# Side-chain changes at the interface of a nanobody and a DUF559 protein

The target was a DUF559 domain-containing protein from Pseudonocardiaceae: MVDACRRLSRRIRLTTAHWNVTLASADGVIIGRPDAWYDDVGLAWEIDSRAFHYGPRDYERTLARNSRYAAAGILVVQTLPARLRDNPEAVAAELEKAHRAAAARPRPPVRIVEGS

The starting binder was a nanobody (VHH): QVQLVESGGGLVQPGGSLRLSCAASGITLSTSYAGWYRQAPGKQRELVARSLRGGYLYYADSVKGRFTISRDNDKSTVYLQMNSLKPEDTAVYYCNIQSTGGGRGPYIESWGQGTQVTVSS

In silico complex, binder last:
């Protein structure tokens, strides 16, 4: 899955992605660890298989994470692995559109945290 | 202390050109994200151009083909070359630099004081 995501990301010639990095706000508060992070534009791409296994607790964690991203000014795209497998061109188009939208906004005050 | 000093604004006729400069001190430009924004009277500040990693450049649709963002890391300076200027380009132009130390250092964000660009016949 990660390899397919990396190949798709390179094909559509977006800025460099950082994979599975931890993000923090300017104040040092931990925000999250997206599957892919486009640091240049403040875009998080989530392709996590956790979206397939929604229990009440998993759903609550996803909502909380998305709230943290929104509060930080991070643009988030969520993609089901099955959609990436079955319709990669649609996923690429969605990602390109989101990346352009993120590039058109002020970059959020977010940084990558070196190791824990 | 990070300081951003903008220059190069002024009054020009439609069709004219200006080159804005943003001299940055106290920051490593090569690992920073740089952009130009503008704000016209009564309007919200809008992104004009960004210098992204990997050679990507972003331009607002209204300036694409007319404006060019560039940087000189040796001089720690970001530029905005503005050609074929139109009255609607009239605004205060702001330089913005965000340093994340390649995404691994402390976050630093700075704005310039702004430089006025007026395009009028």
């Amino acid at each position: 899955m990660v390899d397919a995501c990396r190949r798709l990301s390179r094909r559509i010639r977006l800025t460099t992605a950082h994979w599975n990095v931890t993000l923090a706000s300017a104040d040092g508060v931990i925000i999250g660890r997206p599957d892919a992070w486009y640091d240049d534009v403040g875009l998080a791409w989530e392709i996590d298989s956790r979206a397939f296994h929604y229990g009440p607790r998993d759903y609550e964690r996803t909502l909380a994470r998305n709230s943290r991203y929104a509060a930080a000014g991070i643009l988030v795209v969520q993609t089901l692995p099955a959609r990436l497998r079955d319709n990669p061109e649609a996923v690429a188009a969605e990602l390109e559109k989101a990346h352009r939208a993120a590039a058109a906004r002020p970059r959020p005050p977010v940084r990558i945290v070196e190791g824990s | 202390q990070v300081q951003l000093v903008e220059s190069g604004g002024g009054l020009v006729q439609p069709g004219g050109s200006l080159r804005l400069s943003c001299a940055a001190s106290g920051i490593t430009l090569s690992t920073s994200y740089a952009g130009w924004y503008r704000q016209a009277p009564g309007k919200q500040r809008e992104l004009v151009a960004r210098s992204l990693r990997g050679g990507y450049l972003y331009y607002a649709d209204s300036v694409k083909g007319r404006f060019t963002i560039s940087r000189d890391n040796d001089k720690s300076t970001v530029y905005l070359q503005m050609n074929s200027l139109k009255p609607e380009d009239t605004a205060v132009y702001y330089c913005n630099i965000q340093s994340t130390g390649g995404g691994r250092g402390p976050y630093i964000e700075s704005w310039g004081q702004g430089t006025q660009v007026t395009v009028s016949s």

The site consisted mainly of target loops around D39–D40 and R107–E114, together with the helical A103 and A104. All three binder CDRs and part of the framework met this surface. Every structure and binding outcome here was computed, not measured. Numbering is sequential along each chain and follows no antibody scheme. Each mutant was made from, and compared with, the best design so far, called the parent.

## CDR3 and its partners in CDR1 and CDR2

The first mutant combined Y58→F and Y107→W in the binder. Y58 had rested on target A103 and A104, and Y107 on target A26 and P109. Due to these changes, the predicted interaction was undermined. No reliable complex emerged, so neither the lost hydroxyl nor the larger ring could be singled out.

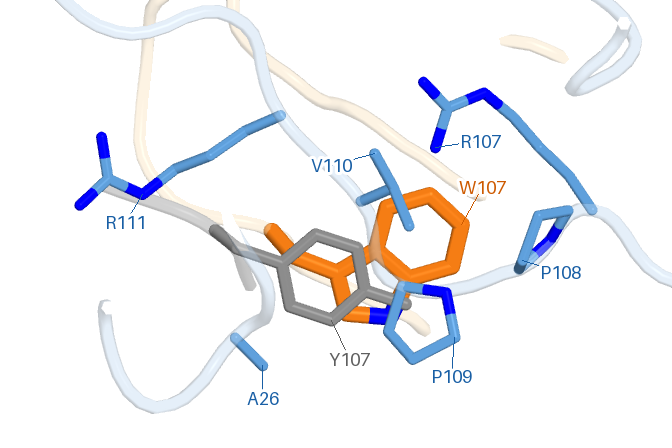
Y107→W, with the old side chain gray, the new one orange, and target residues, including A26 and P109, blue. The close-ups each come from a single predicted structure, whose polar contacts are dashed; a bond that most other predictions lack is treated as absent in the text.

T100→E and R104→H altered a threonine that had grazed target D39, R107, V110 and R111, and an arginine lying against target E114. Modelled binding after these changes was reduced. The binder's placement was uncertain, although a less positive loop might suit these acidic neighbours poorly.

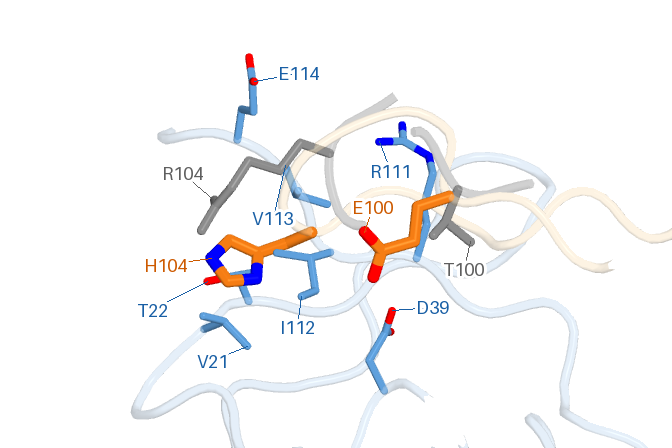
R104→H and T100→E, overlaid on the parent's pose, with target D39, R111 and E114.

Y59→N replaced a residue in slight contact with target R100, while Y107→E replaced the ring on target A26 and P109. Put simply, the pair was predicted to make the binder stick less tightly. No dependable arrangement was found; a carboxylate may be a poor partner for that nonpolar patch.

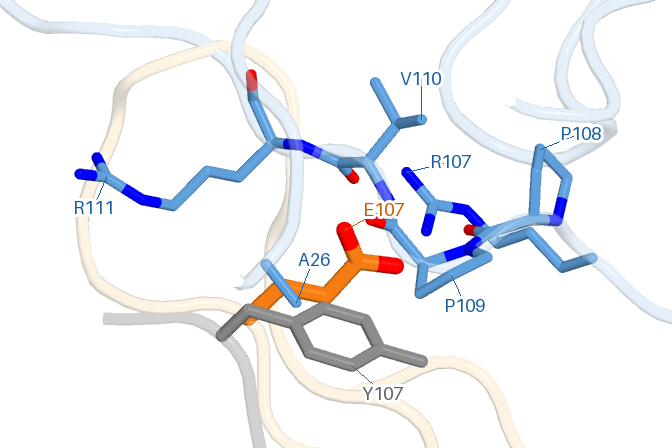
Y107→E, overlaid on the parent's pose, with target A26 and P109.

Y33→K was paired with T100→F at the lightly engaged threonine. Binder Y33 had hydrogen-bonded to target D39 and D40 and lain against both and R107. Applied to the parent, the changes disfavored predicted binding. The complex was unresolved, leaving unexplained why a positive charge near two aspartates did not suffice.

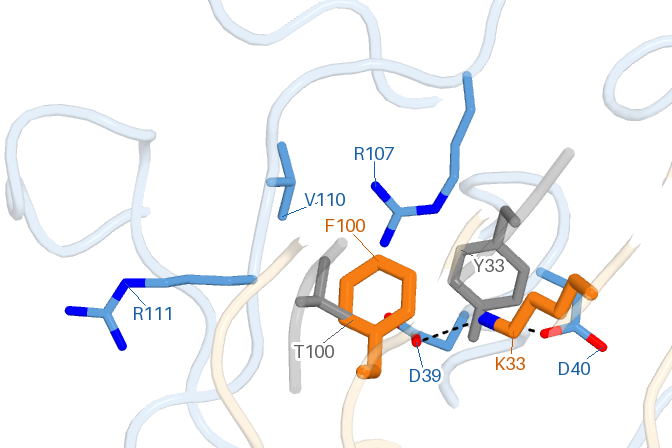
Y33→K and T100→F near target D39, D40 and R107.

Y33→F removed that hydrogen-bonding hydroxyl, and R50→L replaced an arginine bonded to the target backbone at D40 and A103. Following these changes, the binder was expected to hold less tightly. It could not be placed reliably, perhaps because neither new side chain can donate a hydrogen bond.

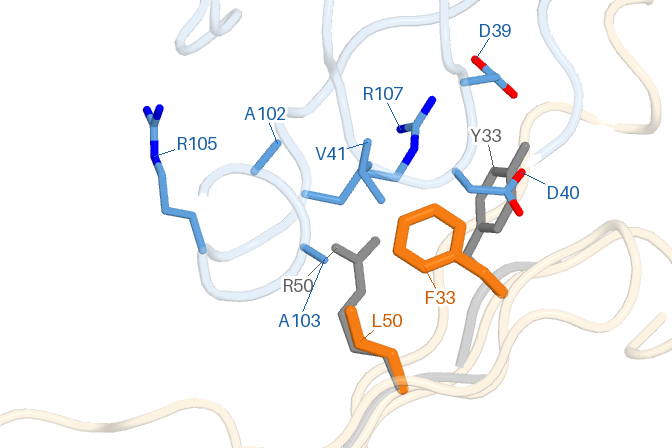
Y33→F and R50→L, overlaid on the parent's pose, with target D39, D40 and A103.

Y58→F returned with Y107→V, altering the rings on the target helix and on target A26 and P109. Due to this pair, the computed interaction was weakened. No trustworthy structure resulted, but valine may be too short to cover the same surface.

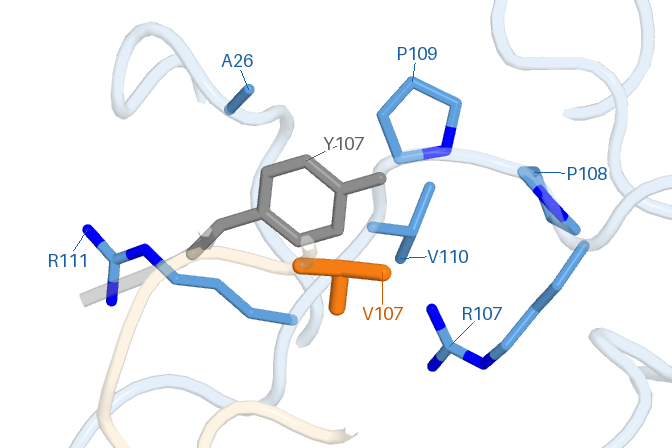
Y107→V beside target A26 and P109.

L52→I changed a residue touching target T15 and D40, and Y107→F removed the hydroxyl from the ring on target A26 and P109. Predicted binding after these changes improved, and this mutant became the parent. I52 retained only the D40 contact, while F107 kept both partners. Binder R50 gained contact with target R107, and binder Y56 left target T15. A six-membered ring apparently sufficed at binder position 107, though neither change could be credited alone.

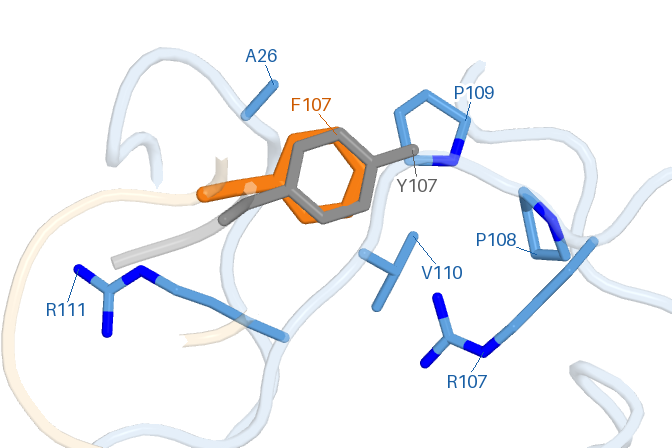
Y107→F beside target A26 and P109.

## The CDR3 loop and the aspartate pair

Y33→G removed the ring at target D39, D40 and R107, and T100→L replaced a threonine now resting on target R111. In short, the modelled binder stuck less tightly. It adopted a different orientation, with L100 against target I30, G32 and R33, and G33 just reaching target I30. The tyrosine may have helped anchor the earlier orientation.

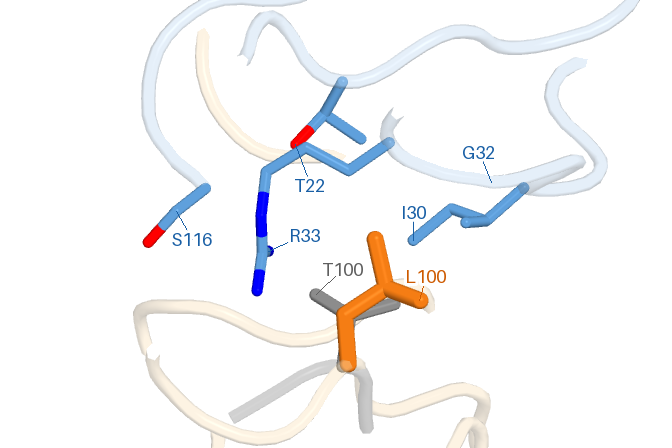
T100→L with target I30, G32 and R33, the parent overlaid on the new pose.

T100→S and G105→W changed two neighbours of target R111, which the glycine had only brushed. Applied to the parent, they disfavored computed binding. S100 had no stable partner, and W105 lay on target A26, P108 and P109, possibly competing with binder F107. The binder shifted, and its Y33 exchanged hydrogen bonds to the aspartate side chains for one to the D40 backbone. Binder R53 formed a salt bridge with target D40 but approached the like-charged target R107.

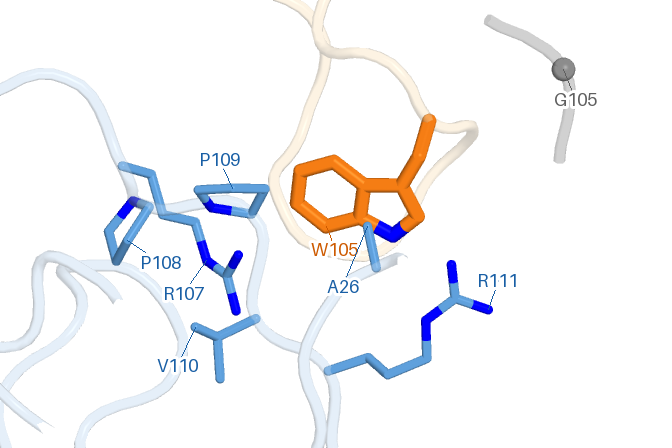
G105→W with target A26, P108 and P109, the parent overlaid on the new pose.

Y33→F, at the tyrosine bonded to both aspartates, was next combined with G102→D, at a glycine skimming target E114. Following these changes, weaker binding was predicted. F33 preserved the packing without the hydrogen bonds, and D102 found no lasting contact. Either the missing hydroxyl or repulsion from E114 could have been responsible.

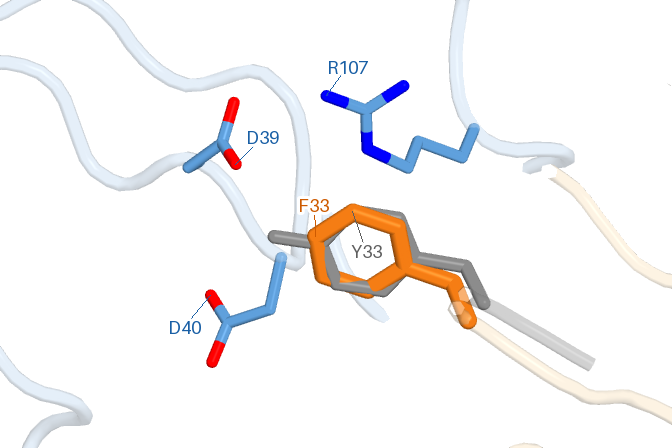
Y33→F against target D39, D40 and R107.

G102→K and G103→M replaced two glycines near target E114, the second joined to it by a hydrogen bond between backbones. Due to these changes, the modelled interaction was undermined. K102 touched E114 and bonded through its backbone to target R111, while M103 met target A24 and V113. These contacts perhaps failed to repay the loss of the earlier bond and of glycine's flexibility.

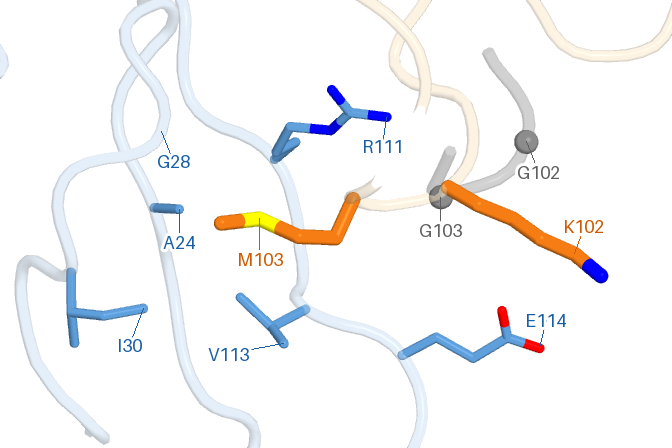
G103→M and G102→K with target A24, R111, V113 and E114, the parent overlaid on the new pose.

## CDR2 and the surface around target P109

L57→A shortened a side chain lying on target D40 and V41, and F107→Y restored the hydroxyl to the ring on target A26 and P109. Put simply, the binder was expected to stick more tightly, and both changes were carried forward. A57 made no persistent contact, whereas Y107 also reached target R111. Binder R50 and R53 gained packing against target A103 and D40, respectively. However, binder Y33 lost its bond to D40, and target R107 lost its packing with R50 and a bond from binder Q98. This mixed exchange did not clearly explain the gain.

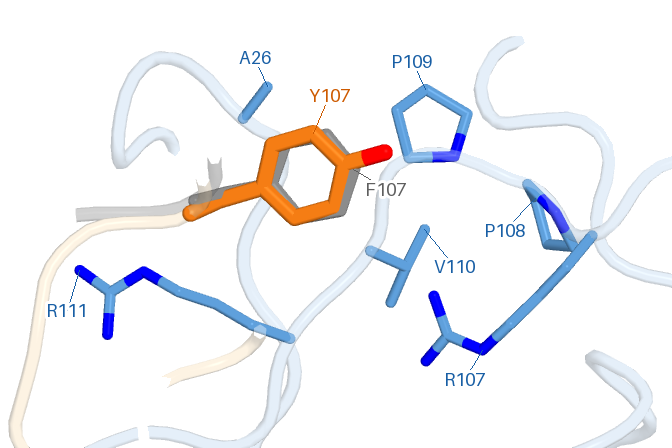
F107→Y beside target A26, P109 and R111.

Y33→L and Y107→N replaced the rings on target D39, D40 and R107 and on target A26, P109 and R111. Applied to the new parent, they disfavored predicted binding. L33 touched only D40, and N107 bonded to the target V110 backbone. Some contacts formed elsewhere, but binder R50 lost its bond to the D40 backbone, and framework Y37 and L47 left target P106 and R105. The smaller side chains probably covered the site less well.

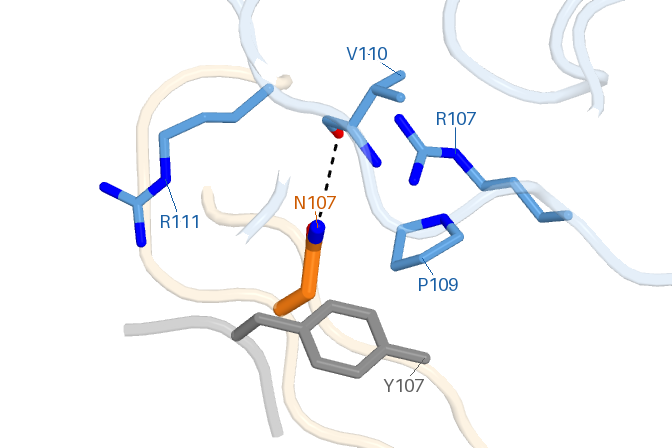
Y107→N with target P109 and V110, the parent overlaid on the new pose.

T100→A trimmed a residue grazing target D39, R107 and V110, while Y107→H replaced the ring on target A26, P109 and R111. Computed binding after these changes was greatly reduced. A100 only brushed D39, H107 did not reach R111, and binder Y37 left target P106, although binder L47 and Q98 gained contacts. These modest differences did not account for so large a decline.

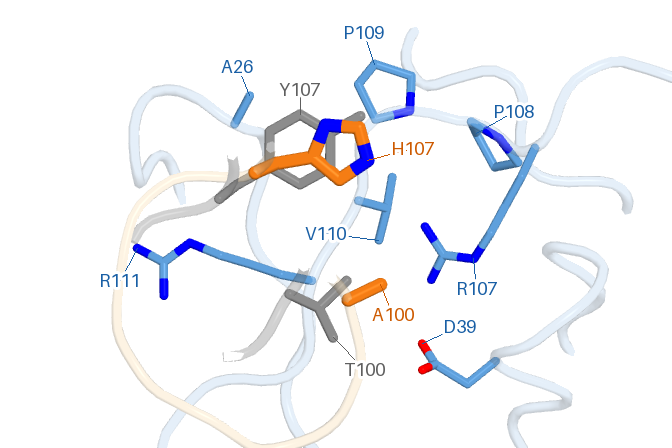
Y107→H and T100→A near target A26, D39 and P109.

Y58→W enlarged the ring on target A103 and A104, and Q98→K replaced a glutamine that lay against target R107 and bonded to its backbone. Following these changes, far weaker binding was predicted. No credible complex was obtained; crowding at the helix and repulsion from R107 were both plausible.

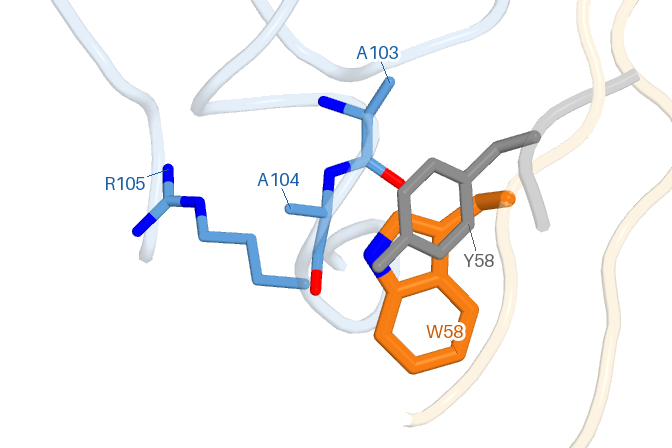
Y58→W beside target A103, A104 and R105.

Q98→K, at the same contact with target R107, was then paired with R104→S, at an arginine lacking a steady partner in this parent. Due to these changes, the predicted interaction was severely undermined. The binder's position was again indeterminate. The shared lysine was the natural suspect, although it was never tested alone.

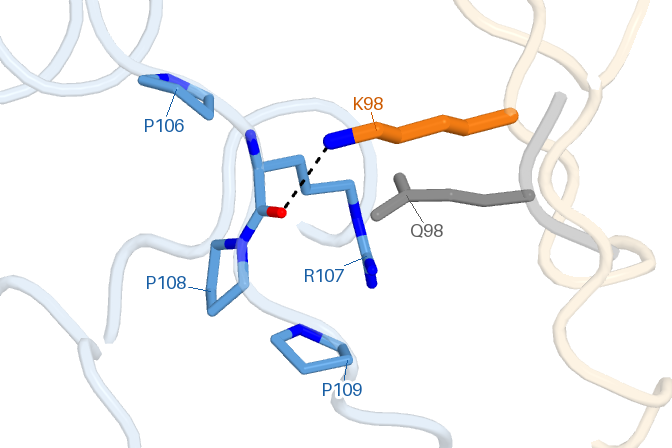
Q98→K beside target P106, R107 and P108.

Y58→T and Y107→K removed the rings on the target helix and on target A26, P109 and R111. Modelled binding after these changes fell sharply. No reliable geometry emerged, but lost aromatic packing and a positive charge near R111 may both have contributed.

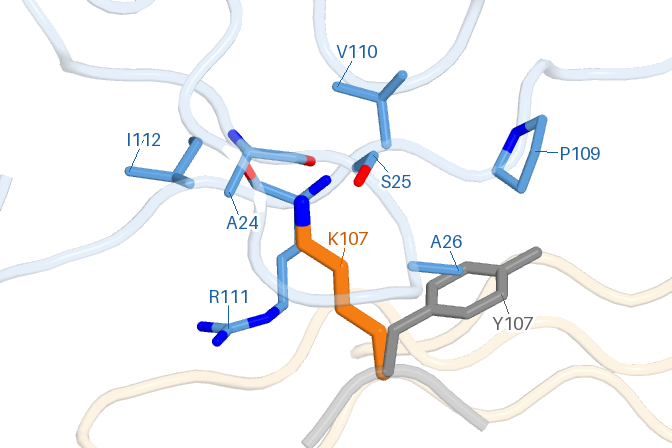
Y107→K, overlaid on the parent's pose, with target A26, P109 and R111.

I52→L and R53→N changed adjacent CDR2 residues. I52 had touched target D40 and V41. R53 had lain on target T15 and D40, hydrogen-bonding to target H18 and, through its backbone, to D40. Put simply, the pair made the binder stick more tightly in the prediction, and both changes were kept. L52 had the same partners as I52, N53 retained just the D40 contacts, and binder R50 regained target R107. The shorter residue at position 53 may have let CDR2 settle better, although its effect was not isolated.

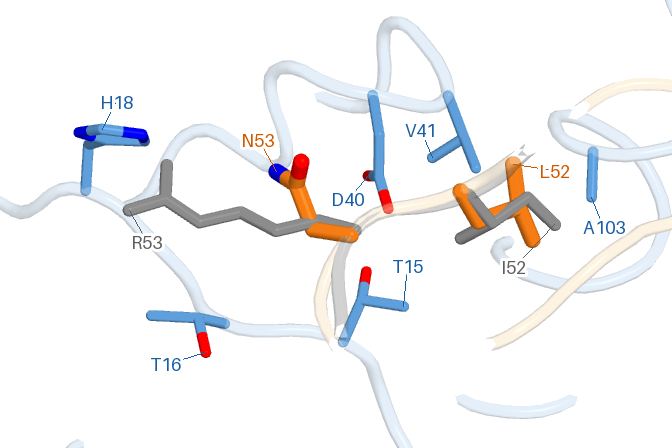
I52→L and R53→N near target T15, H18, D40 and V41.

## The interface as a whole

This last mutant was the best design overall: QVQLVESGGGLVQPGGSLRLSCAASGITLSTSYAGWYRQAPGKQRELVARSLNGGYAYYADSVKGRFTISRDNDKSTVYLQMNSLKPEDTAVYYCNIQSTGGGRGPYIESWGQGTQVTVSS

Because binder positions 52 and 107 had reverted, it differed from the start only by R53→N and L57→A. Together these gave far better predicted binding, with moderate confidence in the modelled interface.

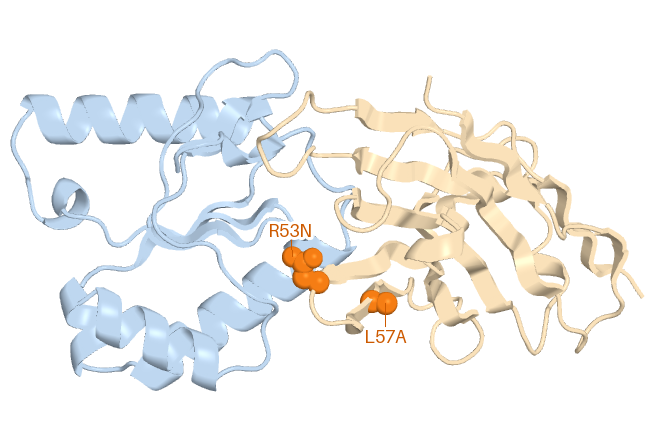
The final complex, with the target pale blue, the binder pale orange, and side chains differing from the start as orange spheres.

The predictions favored a binder whose tyrosines covered separate patches: Y33 on target D39, D40 and R107, Y58 on the helical alanines, and Y107 on target A26 and P109, where phenylalanine also served. They favored keeping the hydrogen-bond donors R50 and Q98 against the target backbone, with support from binder Y37 on target P106 and binder R104 on target E114. In CDR2, the preferred combination was leucine at 52, asparagine at 53 and a small alanine at 57.

Changes to avoid in the binder included replacing Y33 or Y58, placing lysine at 98, and putting tryptophan, histidine or a nonaromatic residue at 107. Every mutant altering T100 or the nearby CDR3 glycines also fared worse, even when new contacts formed. Since the changes always came in pairs, these preferences for single positions remain inferences.